# A nanobody against a Hahella DUF6916 protein

The starting design is a nanobody (VHH) with no reliably defined position on its target, a DUF6916 domain-containing protein from Hahella. All structures and binding effects described here come from computation, and none was measured in a laboratory.

Starting nanobody: EVQLVESGGGLVKPGGSLRLSCAASGFTLRLDTMAWFRQAPGKEREFVSKIGFLGSTNYADSVKGRFTISRDNAKNSLYLQMNSLRAEDTAVYYCARLKDYFSGDEWIWGQGTLVTVSS

Target: MFTHDQFQSNQDKTFYATYDSSQPPLELTLVEVSDKKELGGGFESFSVIFKAGKDKGLMPQQTCAVKNDNCGAHDIFIVPVAEKDDCYLYESVFSYKVGN

Predicted structure:
Amino acid sequence: MFTHDQFQSNQDKTFYATYDSSQPPLELTLVEVSDKKELGGGFESFSVIFKAGKDKGLMPQQTCAVKNDNCGAHDIFIVPVAEKDDCYLYESVFSYKVGN
Amino acid sequence: EVQLVESGGGLVKPGGSLRLSCAASGFTLRLDTMAWFRQAPGKEREFVSKIGFLGSTNYADSVKGRFTISRDNAKNSLYLQMNSLRAEDTAVYYCARLKDYFSGDEWIWGQGTLVTVSS
Repeated sequence: MFTHDQFQSNQDKTFYATYDSSQPPLELTLVEVSDKKELGGGFESFSVIFKAGKDKGLMPQQTCAVKNDNCGAHDIFIVPVAEKDDCYLYESVFSYKVGN
Repeated sequence: EVQLVESGGGLVKPGGSLRLSCAASGFTLRLDTMAWFRQAPGKEREFVSKIGFLGSTNYADSVKGRFTISRDNAKNSLYLQMNSLRAEDTAVYYCARLKDYFSGDEWIWGQGTLVTVSS
């Protein structure tokens, strides 16, 4: 799983989402990392926002392989959450037990 | 139609506090990156603070520890709490909504509210 520190250290960097192996990866730019929030029961969560240009269309919500040169690759669930004049915004939410 | 209306500016002595408000209409403020900028007489408009889609905040070094950006989603409003004010904080303060996420620094601006810090 990507960690909060990995995302914090890579703000404004490119991540690559692959959901169709016959297509080039979608370029995602990491634009926001939330603070950690306690959920109770020893669990935490945080969210991140990515942006992507509109030229490649809207990626529907799905789990896909996402990679970054500094952070490696992981399968993450990505949801489109906003359309702006020049981009789409996507959110991923991460929940995990503290101390693992 | 998108509108941003600032209020809460005024005259205050050094060391004092003011709270600026920005009422937004025509869009849902929570879903955008929002910011405060300021422009002192004879100077370029400069970044003060921003708050992102997820509530993350950033501050110019000159205001860190003294200013706090926040929002109230129920009132669709942005705030800037300004404490320990100094003469150099005198400026017109602008509420701003990020318009262009890729090509740079395009913002939609309010009309501004004047803050004067003077003895």

Residues are numbered sequentially along each chain, not by an antibody scheme. Every mutation is in the nanobody, whose binding loops are CDR1, CDR2 and CDR3. Each mutant is built from and compared with the baseline, the best design so far.

## Across the three binding loops

Is binding to the target diminished in the D32W/Y101N mutant? Yes, it is predicted to be diminished. CDR1 trades an acid for a bulky ring, while CDR3 trades a ring for a small amide. Neither design has a dependable placement, so contacts cannot explain the result. The starting design remains the baseline.

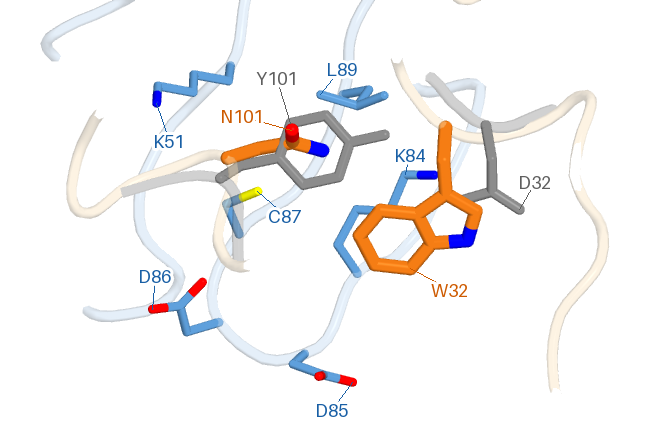
D32W and Y101N near target Lys51, Lys84, Asp86 and Cys87, with old side chains gray, new ones orange and target residues blue. The close-ups each come from a single predicted structure, whose polar contacts are dashed; the text follows the consensus of the predictions, so the two can differ.

Would L54S with S56N disrupt binding to the target? Yes, modelled binding suffers. CDR2 loses a hydrophobic side chain and gains an amide, but the nanobody's position is still too uncertain to show why this matters. Both mutations are dropped.

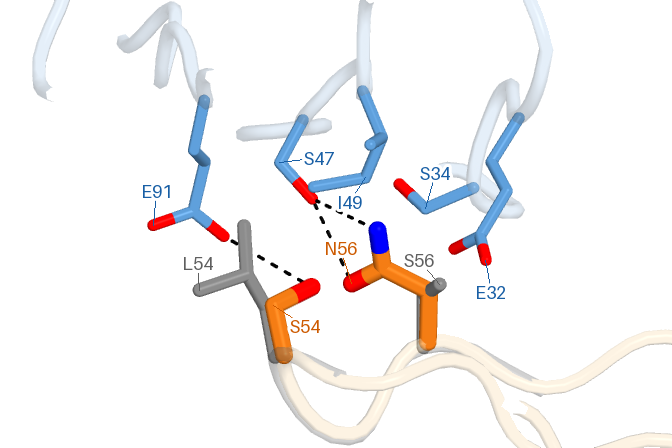
L54S and S56N near target Glu32, Ser34, Ser47 and Ile49, with the old binder laid onto the new pose.

In which direction does L31F with G55H push binding? Upward, the prediction says. The nanobody now takes a defined position. In CDR1, Phe31 rests against target Val81 and Ala82, a nonpolar patch suited to a ring, and makes a backbone hydrogen bond to target Lys84. In CDR2, His55 makes a backbone hydrogen bond to target Glu32. Either mutation could be responsible, and both enter the baseline.

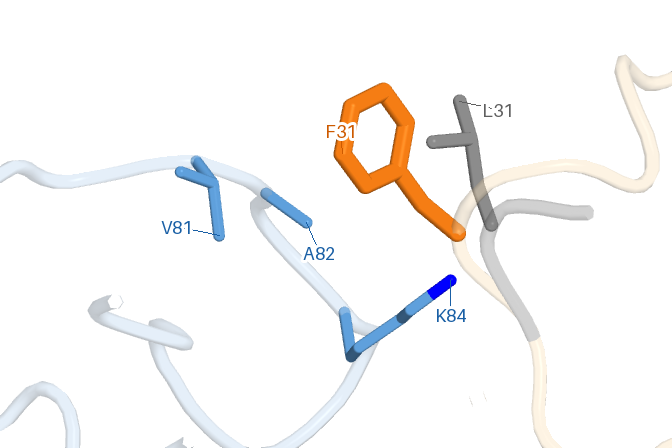
L31F with target Val81, Ala82 and Lys84.

Up, down, or flat: how does Y101Q affect binding? Down, as computed. The baseline's Tyr101, in CDR3, lies against target Lys84 and Cys87 and forms backbone hydrogen bonds to target Lys51 and Asp86. With glutamine, the placement becomes uncertain. Glutamine could form the same backbone bonds, which suggests that the ring helps hold the loop in position. Tyr101 stays.

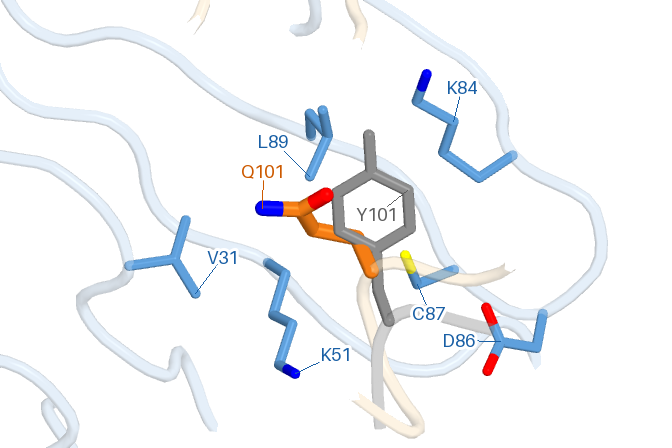
Y101Q with target Lys51, Lys84, Asp86 and Cys87.

## CDR2 beside the target's Glu32

Is binding diminished in the T33V/F53T mutant? No; predicted binding is enhanced. Position 33 in CDR1 makes no lasting target contact in either form. In CDR2, Thr53 keeps the backbone hydrogen bond to target Glu32 and the contact with target Ile49, but gives up target Leu89, which the nanobody's Tyr101 now touches. The smaller residue may leave room for CDR3, though Val33 could also contribute indirectly. Both mutations are carried forward.

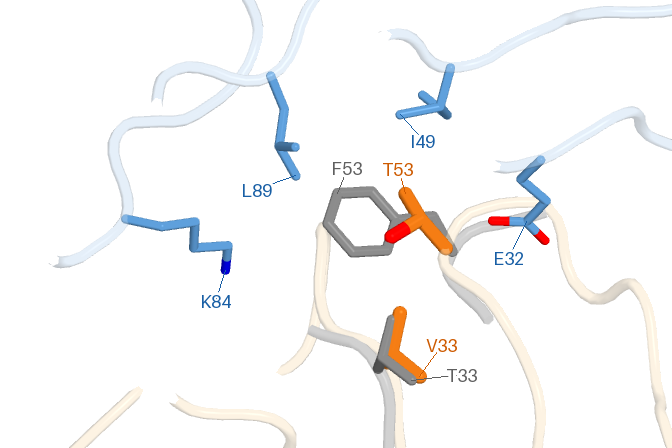
T33V and F53T with target Glu32, Ile49, Lys84 and Leu89.

Would T53F with L54T disrupt binding? Yes, severely, according to the prediction. The baseline's Leu54 nestles among target Glu32, Ser34, Ser47, Val48 and Ile49 and, like its neighbour Thr53, has a backbone hydrogen bond to Glu32. The mutant has no clear docking position. Shortening the leucine probably costs nonpolar contact, but the returning Phe53 may share the blame. The baseline is unchanged.

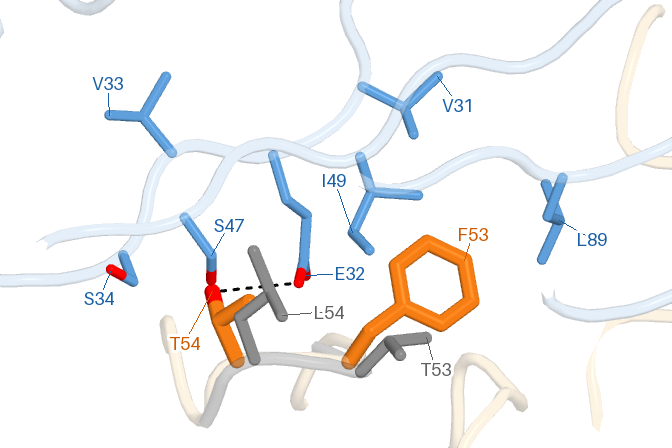
T53F and L54T with target Glu32, Ser34, Ser47 and Ile49.

In which direction does T53W with L54V push binding? Steeply downward in the model. The same CDR2 contacts around target Glu32 and Ile49 give way to an uncertain placement. Tryptophan may be too bulky, or valine too short despite being hydrophobic, and this pair cannot separate the two. Thr53 and Leu54 remain.

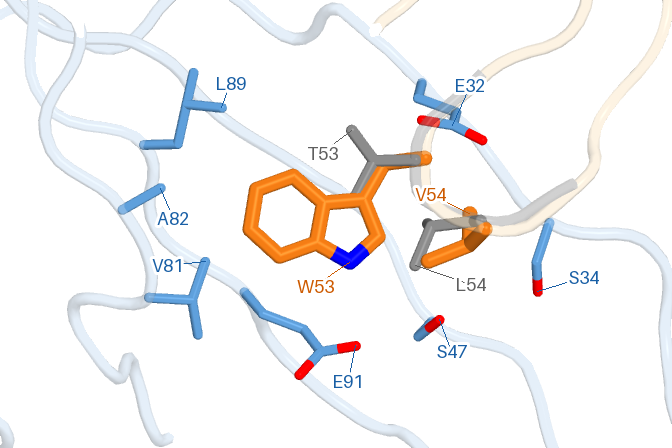
T53W and L54V with target Glu32, Ser34, Ser47 and Leu89.

## The target's Asp86 loop and nearby strands

Up, down, or flat: how does the D100K/F102Q mutant affect binding? Down, by a large predicted margin. In the baseline's CDR3, Asp100 touches target Asp86 and sits near the like charges of both that residue and target Asp85. The nanobody's Phe102 contacts target Lys51, Ala52, Gly53 and Cys87, with a backbone hydrogen bond to Asp86. Lysine looks a natural partner for the acidic loop, yet the mutant cannot be placed reliably. Losing the ring may outweigh any charge benefit, or Asp100 may help shape CDR3. Neither mutation is kept.

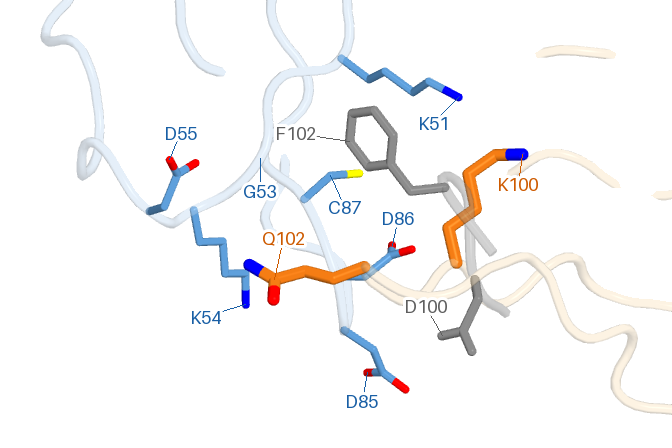
D100K and F102Q near target Lys51, Gly53, Asp85, Asp86 and Cys87, with the mutant laid onto the earlier design's pose.

Is binding diminished in the F31Y mutant? No; it is computed to be enhanced. Like phenylalanine, Tyr31 in CDR1 covers target Val81 and Ala82 and keeps the backbone hydrogen bond to target Lys84. The added hydroxyl is the only difference, and the unchanged contacts do not explain its benefit. Tyr31 joins the baseline.

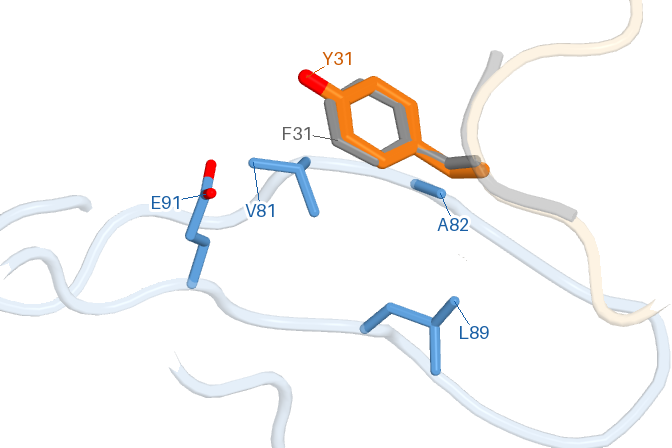
F31Y with target Val81, Ala82, Leu89 and Glu91.

Would S56I with N58K disrupt binding? No, the pair enhances predicted binding. In CDR2, Ile56 gives up a hydrogen bond that serine made to target Glu32, but keeps the backbone bond and packing there and also reaches target Ser34. The nanobody's Leu54 gains contact with target Val33. Position 58 has no persistent partner before or after. Broader packing is a plausible cause, although lysine's charge could help at a distance on this acidic target. Both mutations are retained.

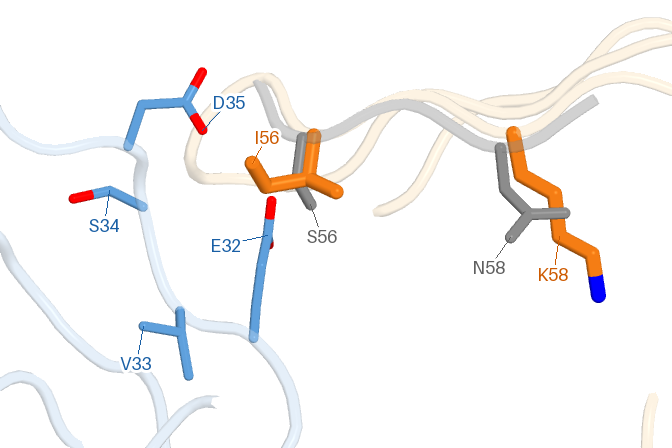
S56I and N58K with target Glu32, Val33, Ser34 and Asp35.

In which direction does Y31F with L54V push binding? Sharply downward, as modelled. Phe31 keeps the CDR1 contacts but undoes an earlier gain. Val54 retains target Glu32, Ser34 and Ile49 while losing Val33, Ser47 and Val48. The nanobody's His55 and Ile56 lose their backbone hydrogen bonds to target Glu32, and its Thr53 gains a hydrogen bond there but leaves target Ile49. The fall exceeds the earlier gain from F31Y, suggesting that valine's shorter reach adds to the cost. The baseline stands.

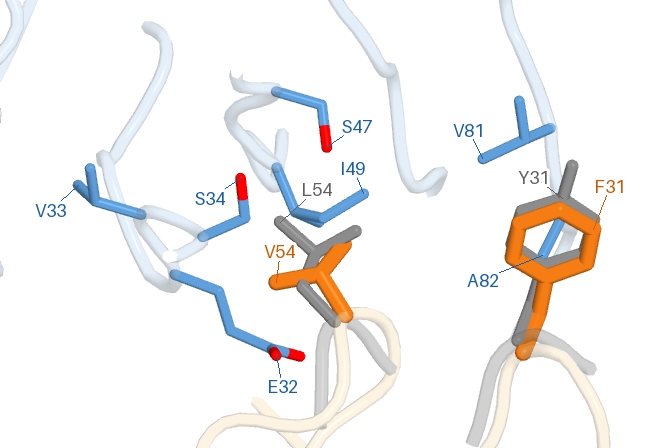
Y31F and L54V with target Glu32, Val33, Ser47, Ile49, Val81 and Ala82.

## Side chains of CDR2 and CDR3

Up, down, or flat: how does Y101H affect binding? Far down, by prediction. Tyr101 lies against target Lys84, Cys87 and Leu89, with backbone hydrogen bonds to target Lys51 and Asp86. Histidine leaves the nanobody without a settled position, so a smaller, more polar ring apparently cannot do the same job. Tyrosine is kept.

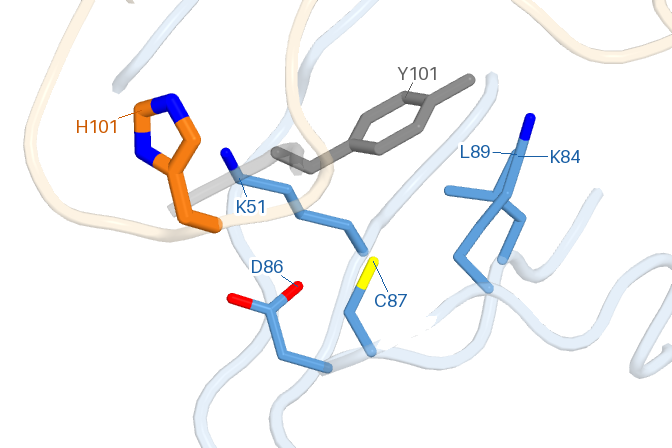
Y101H with target Lys51, Lys84, Asp86, Cys87 and Leu89.

Is binding diminished in the L54F mutant? No, expected binding is about the same. Phe54 keeps all of leucine's target partners except Val33. The nanobody's Thr53 leaves target Ile49, and its His55 and Ile56 lose their backbone bonds to target Glu32. Meanwhile, its Tyr31 and Tyr101 gain packing against target Ile49 and Lys51, respectively. Unlike valine, phenylalanine still reaches target Ser47 and Val48, which may be why it is tolerated. With no clear gain, the baseline keeps Leu54.

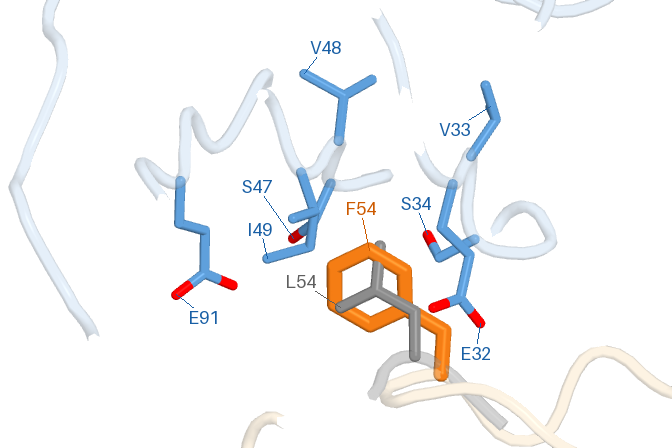
L54F with target Glu32, Val33, Ser34, Ser47, Val48 and Ile49.

Would R97I disrupt binding? Yes, computed binding is badly disrupted. Arg97, at the base of CDR3, sits near the like charge of target Lys84. Isoleucine removes that apparent repulsion but makes no stable target contact, and the nanobody's Thr53 loses touch with target Ile49. These changes hardly explain so large a drop; arginine may support the shape of the loops. Arg97 stays.

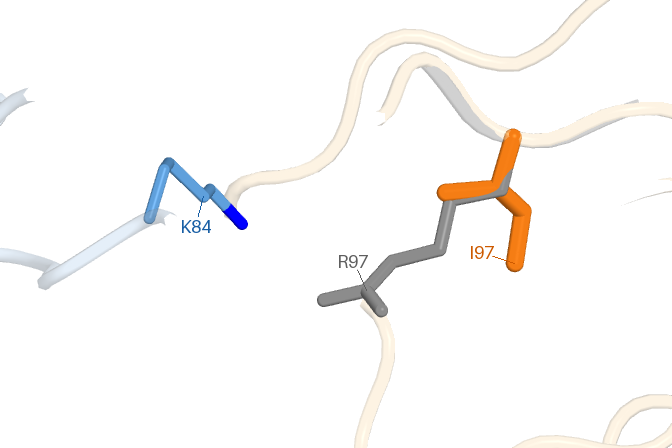
R97I with target Lys84.

In which direction does H55Y with Y101L push binding? Strongly downward in the prediction. The baseline's His55 has a backbone bond to target Glu32, and its Tyr101 lies against target Lys84, Cys87 and Leu89. The mutant has no trustworthy placement. This fits the other replacements of Tyr101, although H55Y may contribute. Both mutations are set aside.

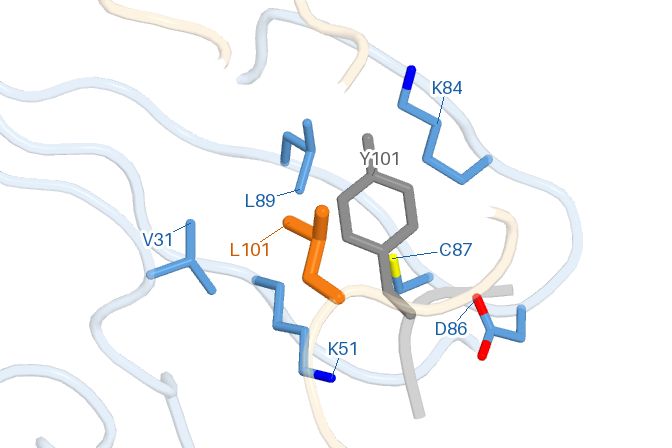
Y101L with target Lys51, Lys84, Asp86, Cys87 and Leu89.

Up, down, or flat: how does the L54R/D100N mutant affect binding? Down, with a large modelled loss. Arginine puts a charge where Leu54 meets target Val33, Val48 and Ile49, while asparagine removes the nanobody's charge beside target Asp85 and Asp86. No well-defined complex results. Burying arginine is probably costly, but an effect of losing Asp100 cannot be excluded. Neither mutation is adopted.

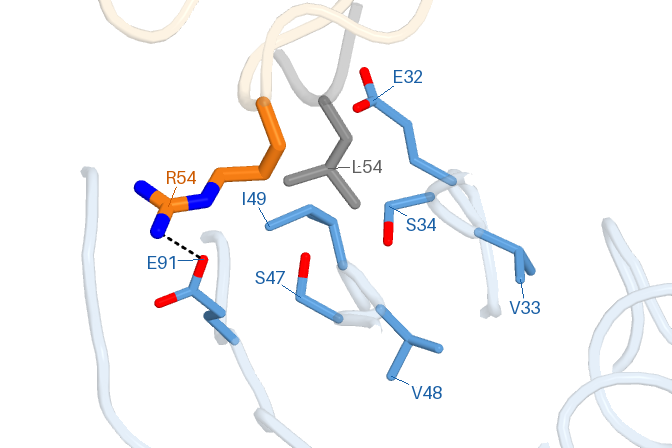
L54R with target Glu32, Val33, Ser47, Val48 and Ile49.

## The whole interface

The best design overall carries L31Y, T33V, F53T, G55H, S56I and N58K. It is predicted to bind far better than the starting design, and its modelled interface is moderately confident.

Final nanobody: EVQLVESGGGLVKPGGSLRLSCAASGFTLRYDVMAWFRQAPGKEREFVSKIGTLHITKYADSVKGRFTISRDNAKNSLYLQMNSLRAEDTAVYYCARLKDYFSGDEWIWGQGTLVTVSS

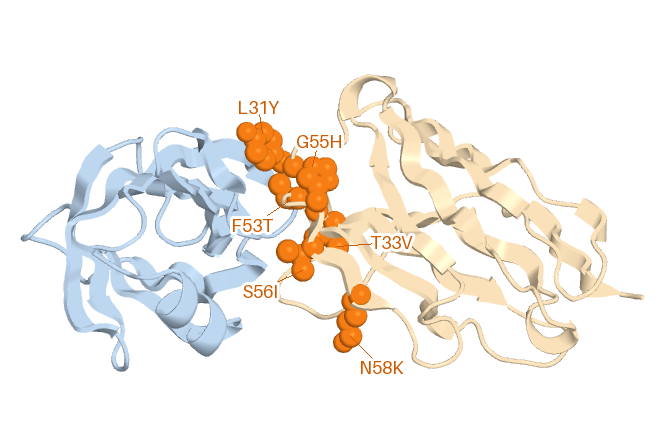
The whole final complex, with the target pale blue, the nanobody pale orange and side chains that differ from the start as orange spheres.

The predictions favor a binder that combines backbone hydrogen bonds with well-fitted nonpolar side chains. Around target Glu32 and Ile49, they favor a sizeable hydrophobic residue at binder position 54, either leucine or phenylalanine. Beside it they favor a small Thr53, along with His55 and a hydrophobic Ile56, though each arrived with a second mutation. Over target Val81 and Ala82, they favor an aromatic residue at binder position 31, tyrosine ahead of phenylalanine, while the binder's Asp32 forms a salt bridge with target Lys84. Around target Cys87, they favor the binder's aromatic Tyr101 and, less certainly, Phe102.

They argue against replacing the binder's Tyr101 and, on evidence from paired mutations, against bulky rings at position 53 and short, polar or charged residues at 54. They also caution against removing a charge just because a like charge is nearby: every mutant that replaces the binder's Arg97 or Asp100 is predicted to bind far worse, although only Arg97 was changed alone.